# Designing a nanobody against quinol monooxygenase YgiN

The target is quinol monooxygenase YgiN from Bacteroidota: MQQLTLAIKFTAPAEKREEFKQILTDLFITISNEKNFVNATIHEGIQNINEFLVYETWNDNLGDFLSIQMKKPYAVQFESTLDALKIVREPAAYSPFAHFGTHKISE

The starting binder is a 116-residue nanobody: QVQLVESGGGLVQPRGSLRLSCAASGFTSRIYATSWYRQAPGKEREMVSTIWKLFGYTNYSDSVKGRFTISRDNAKNTVYLHMNSLKPEDTAVYYCNAAAGDDEPWGQGTQVTVSS

In silico complex, binder last:
């Protein structure tokens, strides 16, 4: 099974950051139910609190991921939201080749 | 709504080159993928190439891989198909298509003819 990791940095305008943080969280609640979804961690920037990093892994390849997931209604709505809120997105895609550790976000 | 207009078709000699343009207007921010298709007389319309908004990822049919290049100019809302090493079997009407949520418009098509 081929795996795909996406590392996507988002930068939100300061006045939209709390709204975007909630939108991103809600999106991944929905996404986590997808058949090919493996895991994701969403991070706030320490040096710039308006930055967010999504690190997500799927049992998929990039071409099929784009063809399948970008057509989902929640993905279409998210794209409209990025435009409306003027969110800057910087995506990168990787092929994972090693994994270490197991962790959960501290409560 | 999104509207698409193709241009750049014409008559060209074998091994020649041609650049097709697909200019988009309207709610273009909704476009997440743009594709070129072609249809020769008596044949089914077939995918030629696709470019996705995310990552600028591109895909090509085997019949054009290595000869055609798809690219996007965001400032002009235009997707190009650069066709090199053209063959008579590339003769077709070329159509662009945009995936823009539940709206998937087509252009009117532009004729490419490669003389034999």

Residues are numbered sequentially along each chain, not by an antibody scheme. The target site spans helices and strands. Its L6, L62, L66, M70, V76 and P91 offer nonpolar surface, alongside positively charged K71 and R89 and acidic E79 and D83. The starting binder meets it with Y32 from the CDR1 loop and W52, L54, F55 and Y57 from CDR2.

Every structure and effect on binding here is computed rather than measured.

## 1. L54->Y

Claim: the L54->Y variant is predicted to bind better than the starting design. Agree or disagree?

Result: Disagree; it is predicted to bind worse, and L54 stays.

Binder L54 rests against target L66, R89 and P91. Tyrosine adds bulk and a polar hydroxyl, which may fit poorly there, but the variant has no reliable modelled pose to confirm this.

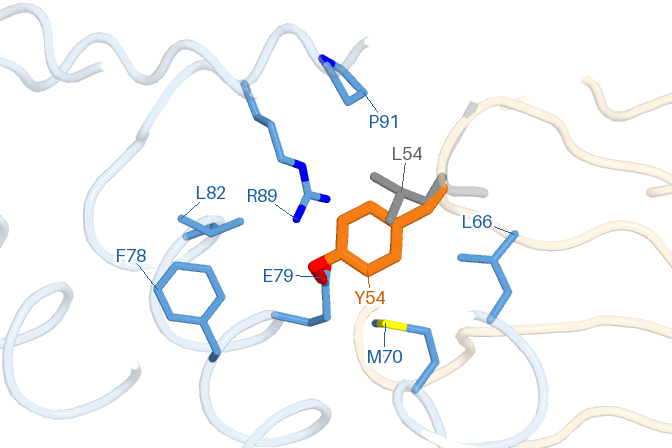
L54->Y near target L66, R89 and P91, with the old side chain gray, the new one orange and target residues blue. The close-ups each come from a single predicted structure, whose polar contacts are dashed; the text follows the consensus of the predictions, so the two can differ.

## 2. F55->Y

True or false: the F55->Y variant is expected to bind less tightly than the running best.

Result: True; predicted binding weakens, so F55 remains.

Binder F55 lies among target L6, L62, L66, P91, A92 and A93, all nonpolar. Burying a hydroxyl there would plausibly cost hydrogen bonds to water, though the variant's placement is uncertain.

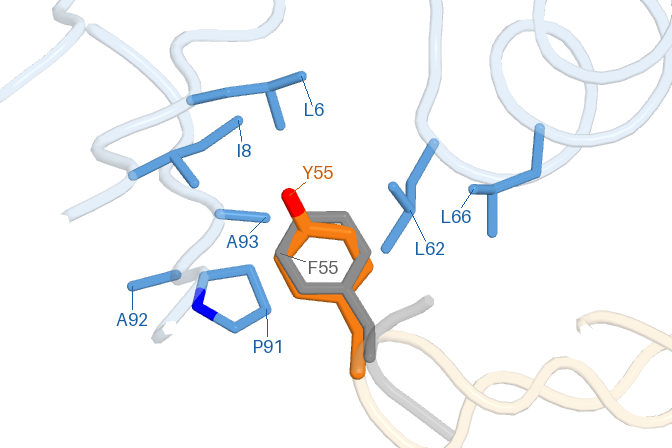
F55->Y beside target L6, L62, L66 and P91.

## 3. L54->I, F55->S, Y57->H, G101->D

How should the variant with L54->I, F55->S, Y57->H and G101->D rank against the running best?

Result: Far below it in predicted binding. None of the mutations is kept.

Three CDR2 side chains that touch target L66 change together, two becoming smaller and more polar. A charge also replaces the glycine near target V76. Lost hydrophobic packing is a reasonable guess, but there is no dependable pose and no mutation can be blamed alone.

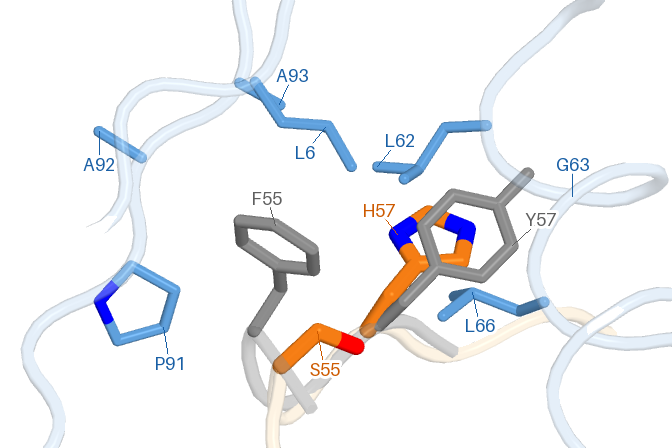
F55->S and Y57->H, with the variant laid onto the earlier design's pose, near target L62, G63, L66 and P91.

## 4. Y57->M

Imagine a binder that differs from the running best only by Y57->M. How would its affinity compare?

Result: Predicted affinity is lower, and the starting design remains the running best.

The binder's Y57 ring covers target L62, G63 and L66. Glycine leaves a shallow spot on a helix, which may suit a flat ring better than flexible methionine. The new contacts cannot be assigned with confidence.

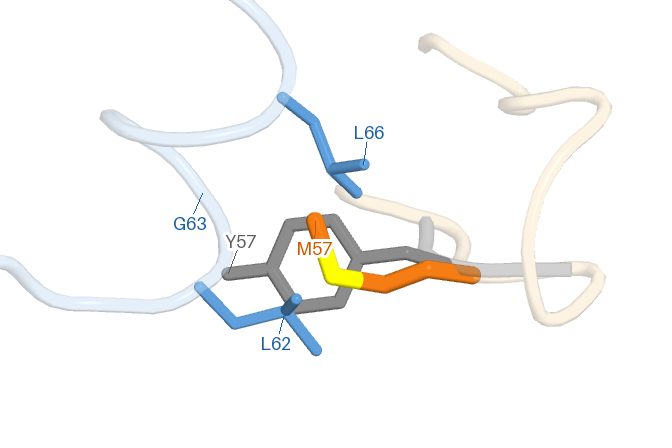
Y57->M beside target L62, G63 and L66.

## 5. W52->Y

Claim: the W52->Y variant is a better predicted binder than the running best. Agree or disagree?

Result: Agree; it is computed to bind better and becomes the running best.

Both rings lie against target L66 and S67, so the contacts alone do not explain the gain. The smaller tyrosine may settle more easily against the helix.

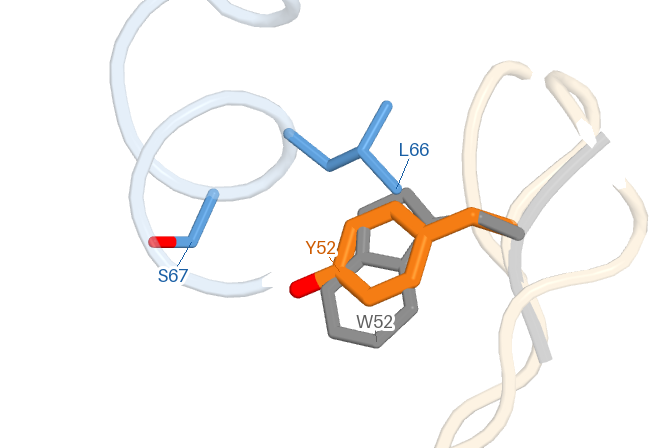
W52->Y beside target L66 and S67.

## 6. T28->I, R30->G, Y32->A, K53->V

True or false: the variant with T28->I, R30->G, Y32->A and K53->V is expected to bind less tightly than the running best.

Result: False; it is predicted to bind far more tightly. All four mutations carry forward.

Binder K53 holds a positive charge close to target R89, whereas V53 is neutral and packs against target E79. Binder A32 touches target M70 and V76, where Y32 reaches only M70. Binder R30 grazes target S80, while G30 lightly brushes V76, E79, S80 and D83. Position 28 makes no lasting contact either way.

Elsewhere, binder Y52 gains target M70, and binder S29 moves its hydrogen bond from target D83 to S80. Less repulsion and less CDR1 bulk may allow a closer fit, but their contributions cannot be separated.

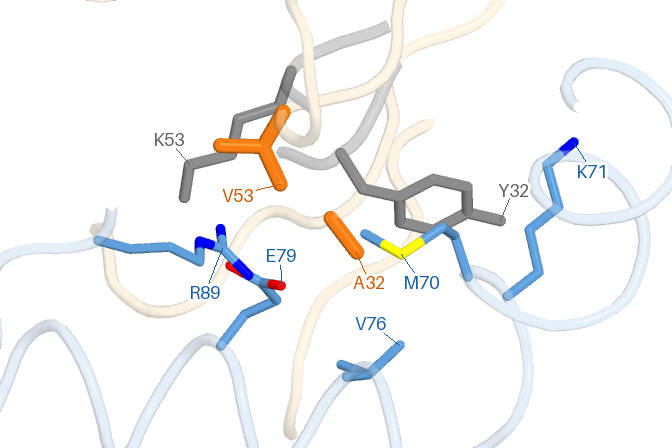
Y32->A and K53->V near target M70, V76, E79 and R89.

## 7. Y57->I

Where should the Y57->I variant rank against the running best?

Result: Far below it in computed binding, so Y57 stays.

Isoleucine keeps the contact with target L66 but loses L62 and G63. Together with the methionine design, this suggests that the position needs the ring's breadth, and that hydrophobicity alone is insufficient.

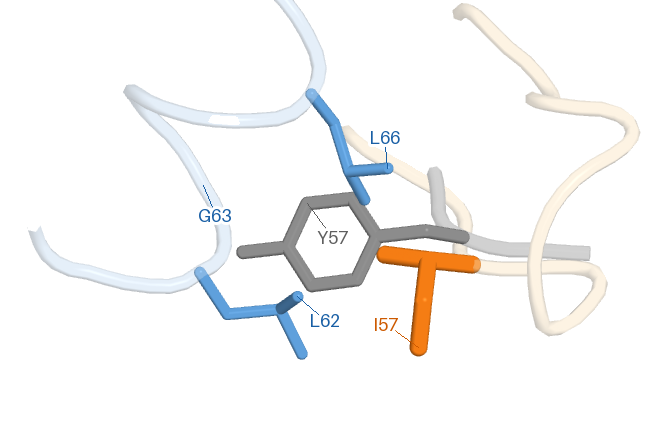
Y57->I beside target L62, G63 and L66.

## 8. Y52->W

Imagine the running best with only Y52->W changed. How would its affinity compare?

Result: Predicted affinity is much lower, and Y52 is retained.

Tryptophan keeps tyrosine's contacts with target L66, S67 and M70 and adds K71. However, binder A32 loses target V76, and binder V53 loses target E79. The larger ring seems to gain its contact at its neighbours' expense.

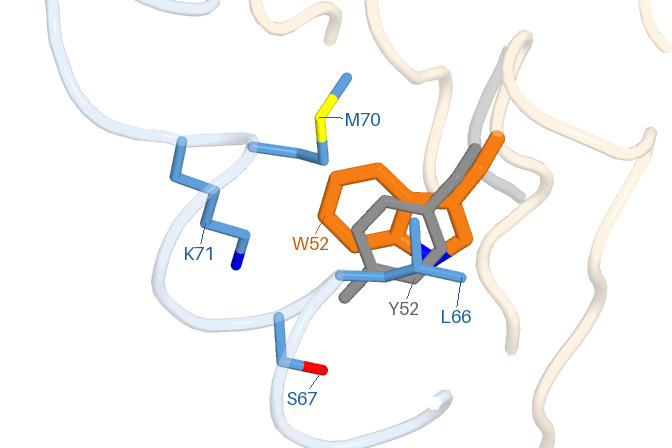
Y52->W near target L66, S67, M70 and K71.

## 9. T50->E

Claim: the T50->E variant is predicted to bind better than the running best. Agree or disagree?

Result: Disagree; predicted binding is about equal, and T50 stays.

Binder T50 only skims target K71, while E50 forms a salt bridge with it. Meanwhile, binder A32 loses target V76. That loss, or the cost of stripping water from two charges, may cancel the bridge's benefit.

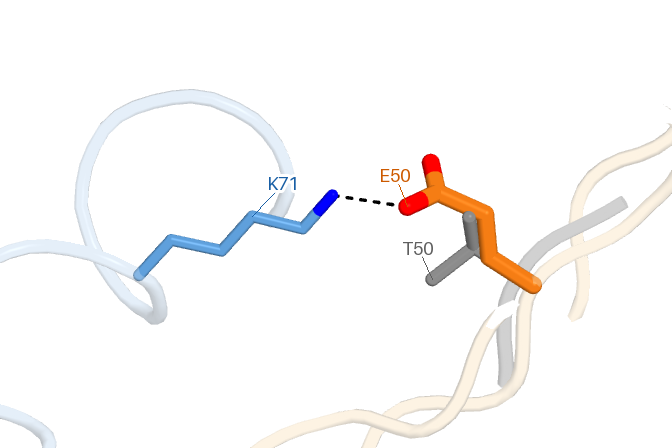
T50->E beside target K71.

## 10. G101->A

True or false: the G101->A variant is expected to bind less tightly than the running best.

Result: False; modelled binding is tighter, making this the running best.

In CDR3, binder G101 hardly reaches target V76, but alanine's methyl group packs against it. This small hydrophobic addition apparently outweighs the loss of the hydrogen bond between binder S29 and target S80.

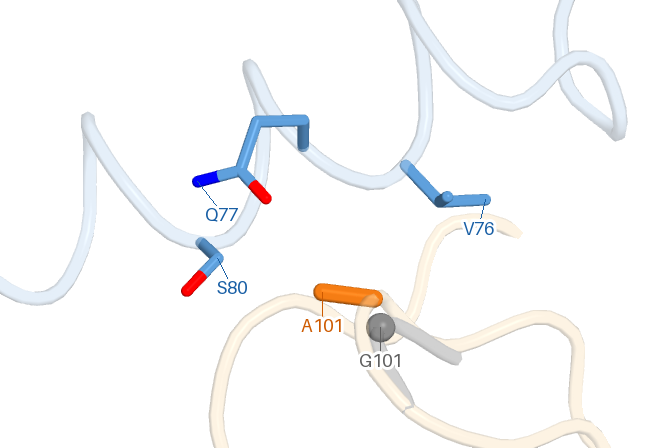
G101->A near target V76, Q77 and S80.

## 11. G30->D

How should the G30->D variant rank against the running best?

Result: Below it in predicted binding, so G30 remains.

In the running best, the backbone of binder G30 hydrogen-bonds to target D83. Aspartate gives up that bond and puts a negative charge near target E79 and D83, which probably repel it.

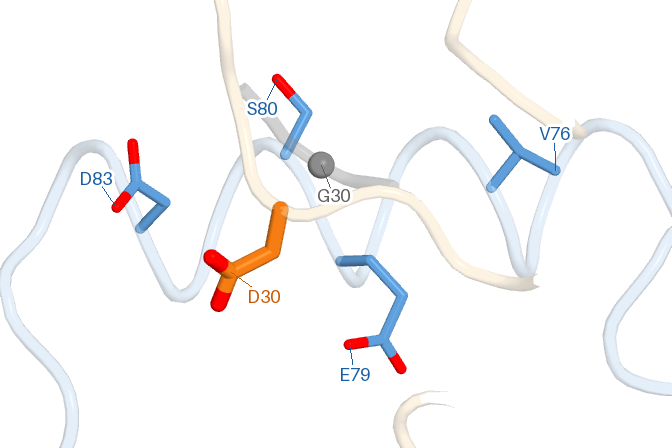
G30->D near target E79, S80 and D83.

## 12. A32->I

Suppose a binder differs from the running best only by A32->I. How would its affinity compare?

Result: Computed affinity is much lower, and A32 stays.

Isoleucine keeps target M70 and V76 and adds E79, while binder F27 gains target D83. Yet binder S35 loses its hydrogen bond to target K71, and binder Y52 and V53 lose target M70 and E79, respectively. The branched side chain may wedge the surfaces out of alignment.

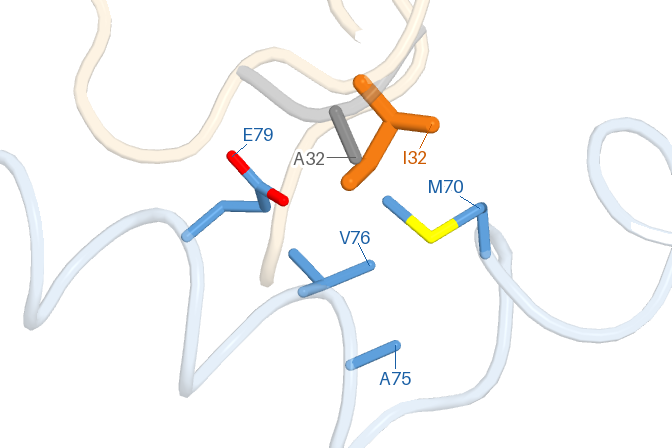
A32->I near target M70, V76 and E79.

## 13. G30->R, A32->Y, Y52->W, G56->D

Claim: the variant with G30->R, A32->Y, Y52->W and G56->D is a better predicted binder than the running best. Agree or disagree?

Result: Disagree; it is predicted to bind far worse and is dropped.

Binder R30 loses the backbone bond to target D83, although binder S29 now bonds there. Binder Y32 keeps target M70 but loses V76, binder W52 keeps tyrosine's partners, and position 56 still makes no lasting contact. Binder S35, V53 and L54 also lose target K71, E79 and M70, respectively. Restoring three bulky starting residues may undo the close fit, though their effects and that of D56 are entangled.

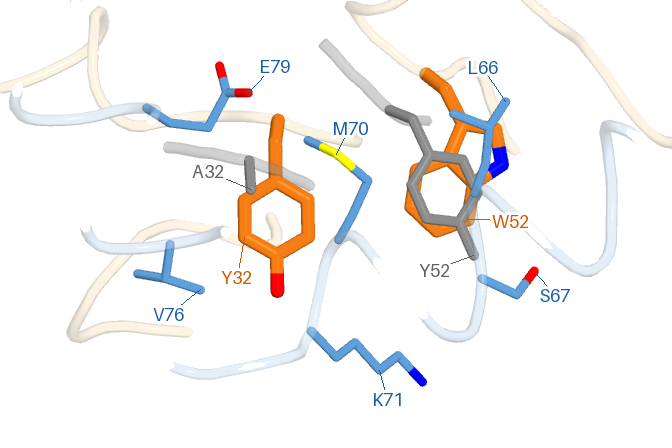
Y52->W and A32->Y near target L66, S67, M70 and V76.

## 14. S29->K, G30->E, Y52->F, Y57->K

True or false: the variant with S29->K, G30->E, Y52->F and Y57->K is expected to bind less tightly than the running best.

Result: True; predicted binding is far weaker, and nothing carries forward.

With no trustworthy pose, only the old contacts offer clues. Binder E30 would bring an acid toward target D83, and binder K57 removes the ring over target L62, G63 and L66. Both echo earlier losses. The effects of lysine at 29, near target S80 and D83, and of removing the hydroxyl at 52 remain unknown.

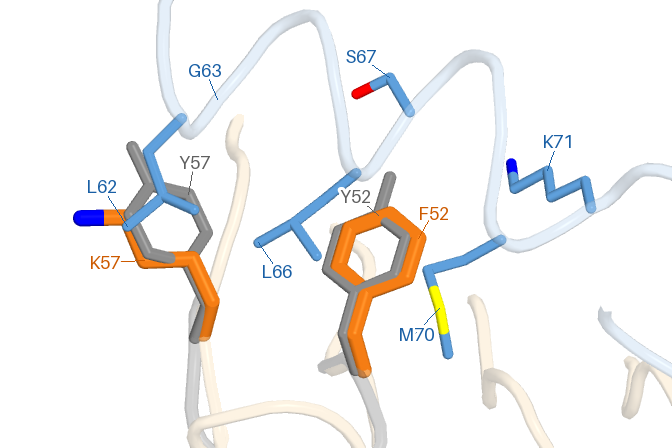
Y52->F and Y57->K near target L62, G63, L66, S67 and M70.

## 15. G30->F

Where should the G30->F variant rank against the running best?

Result: Below it in modelled binding, so G30 is kept.

Phenylalanine trades the backbone hydrogen bond for packing against target E79, S80 and D83, and binder A32 loses target M70. A nonpolar ring is probably a poor match for this polar patch. Since aspartate also falls short, the position may favor having no side chain.

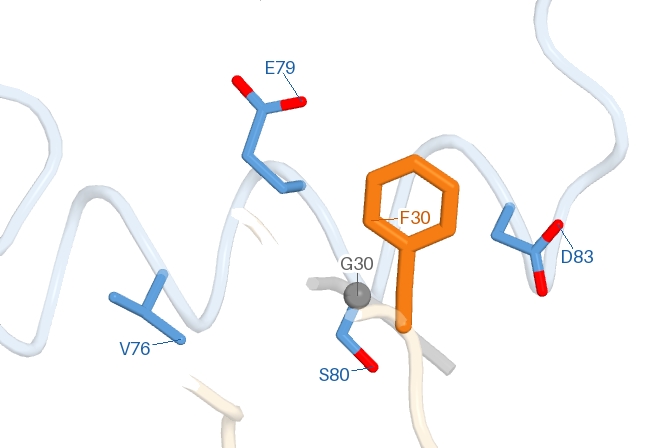
G30->F near target E79, S80 and D83.

## 16. L54->F

Imagine changing the running best only by L54->F. How would its affinity compare?

Result: Predicted affinity is much lower, and L54 stays.

Phenylalanine keeps leucine's contacts with target L66, M70, R89 and P91 and extends to L6 and I8. But binder A32 loses target M70 and V76, and binder S35 loses its bond to target K71. As with tyrosine here, the ring may be too large for the rest of the binder to stay seated.

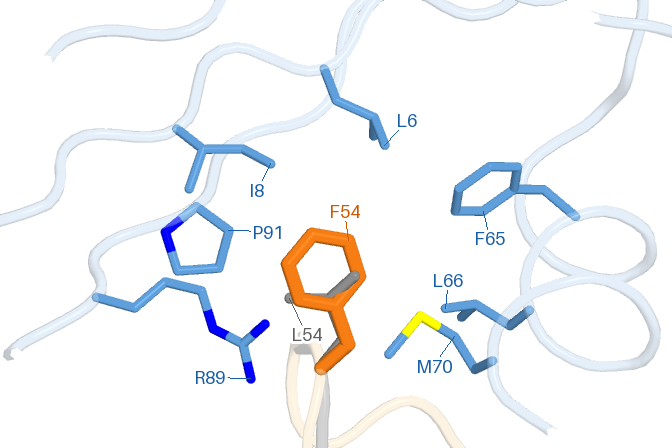
L54->F among target L6, I8, L66, M70, R89 and P91.

## What this target wants from a binder

The overall best is design 10: QVQLVESGGGLVQPRGSLRLSCAASGFISGIAATSWYRQAPGKEREMVSTIYVLFGYTNYSDSVKGRFTISRDNAKNTVYLHMNSLKPEDTAVYYCNAAAADDEPWGQGTQVTVSS

It carries T28->I, R30->G, Y32->A, W52->Y, K53->V and G101->A. It is predicted to bind far better than the start, with a confidently modelled interface.

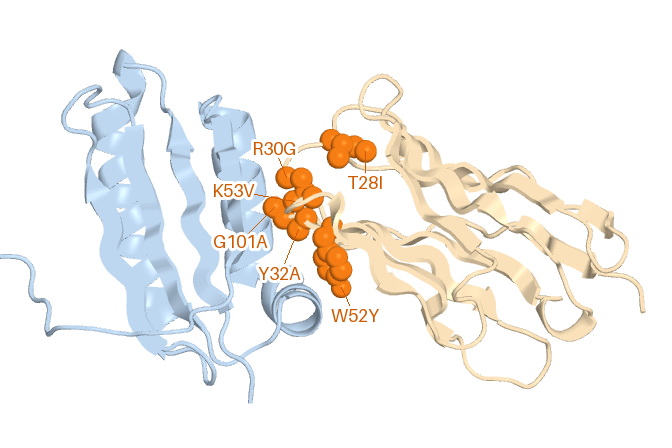
The final complex, with the target pale blue, the binder pale orange and side chains that differ from the start as orange spheres.

The predictions favor a hydrophobic CDR2 with closely matched shapes. That means leucine at 54 against target L66, M70, R89 and P91, and phenylalanine at 55 against target L6, L62 and P91 to A93. Tyrosines at 52 and 57 cover the helical surface around target L66. Neutral valine at 53, beside target E79, belongs to the favored design but is tested only within a group.

Around this core, the predictions favor small binder residues: glycine at 30 bonding through its backbone to target D83, alanine at 32 against target M70 and V76, and alanine at 101 against target V76. Binder S35 and A99, never varied, engage target K71.

They disfavor extra bulk at 30, 32, 52 and 54, a hydroxyl at 55, loss of the ring at 57, and an acid facing target E79 and D83. An added contact, even a salt bridge, is best judged together with what its neighbours lose.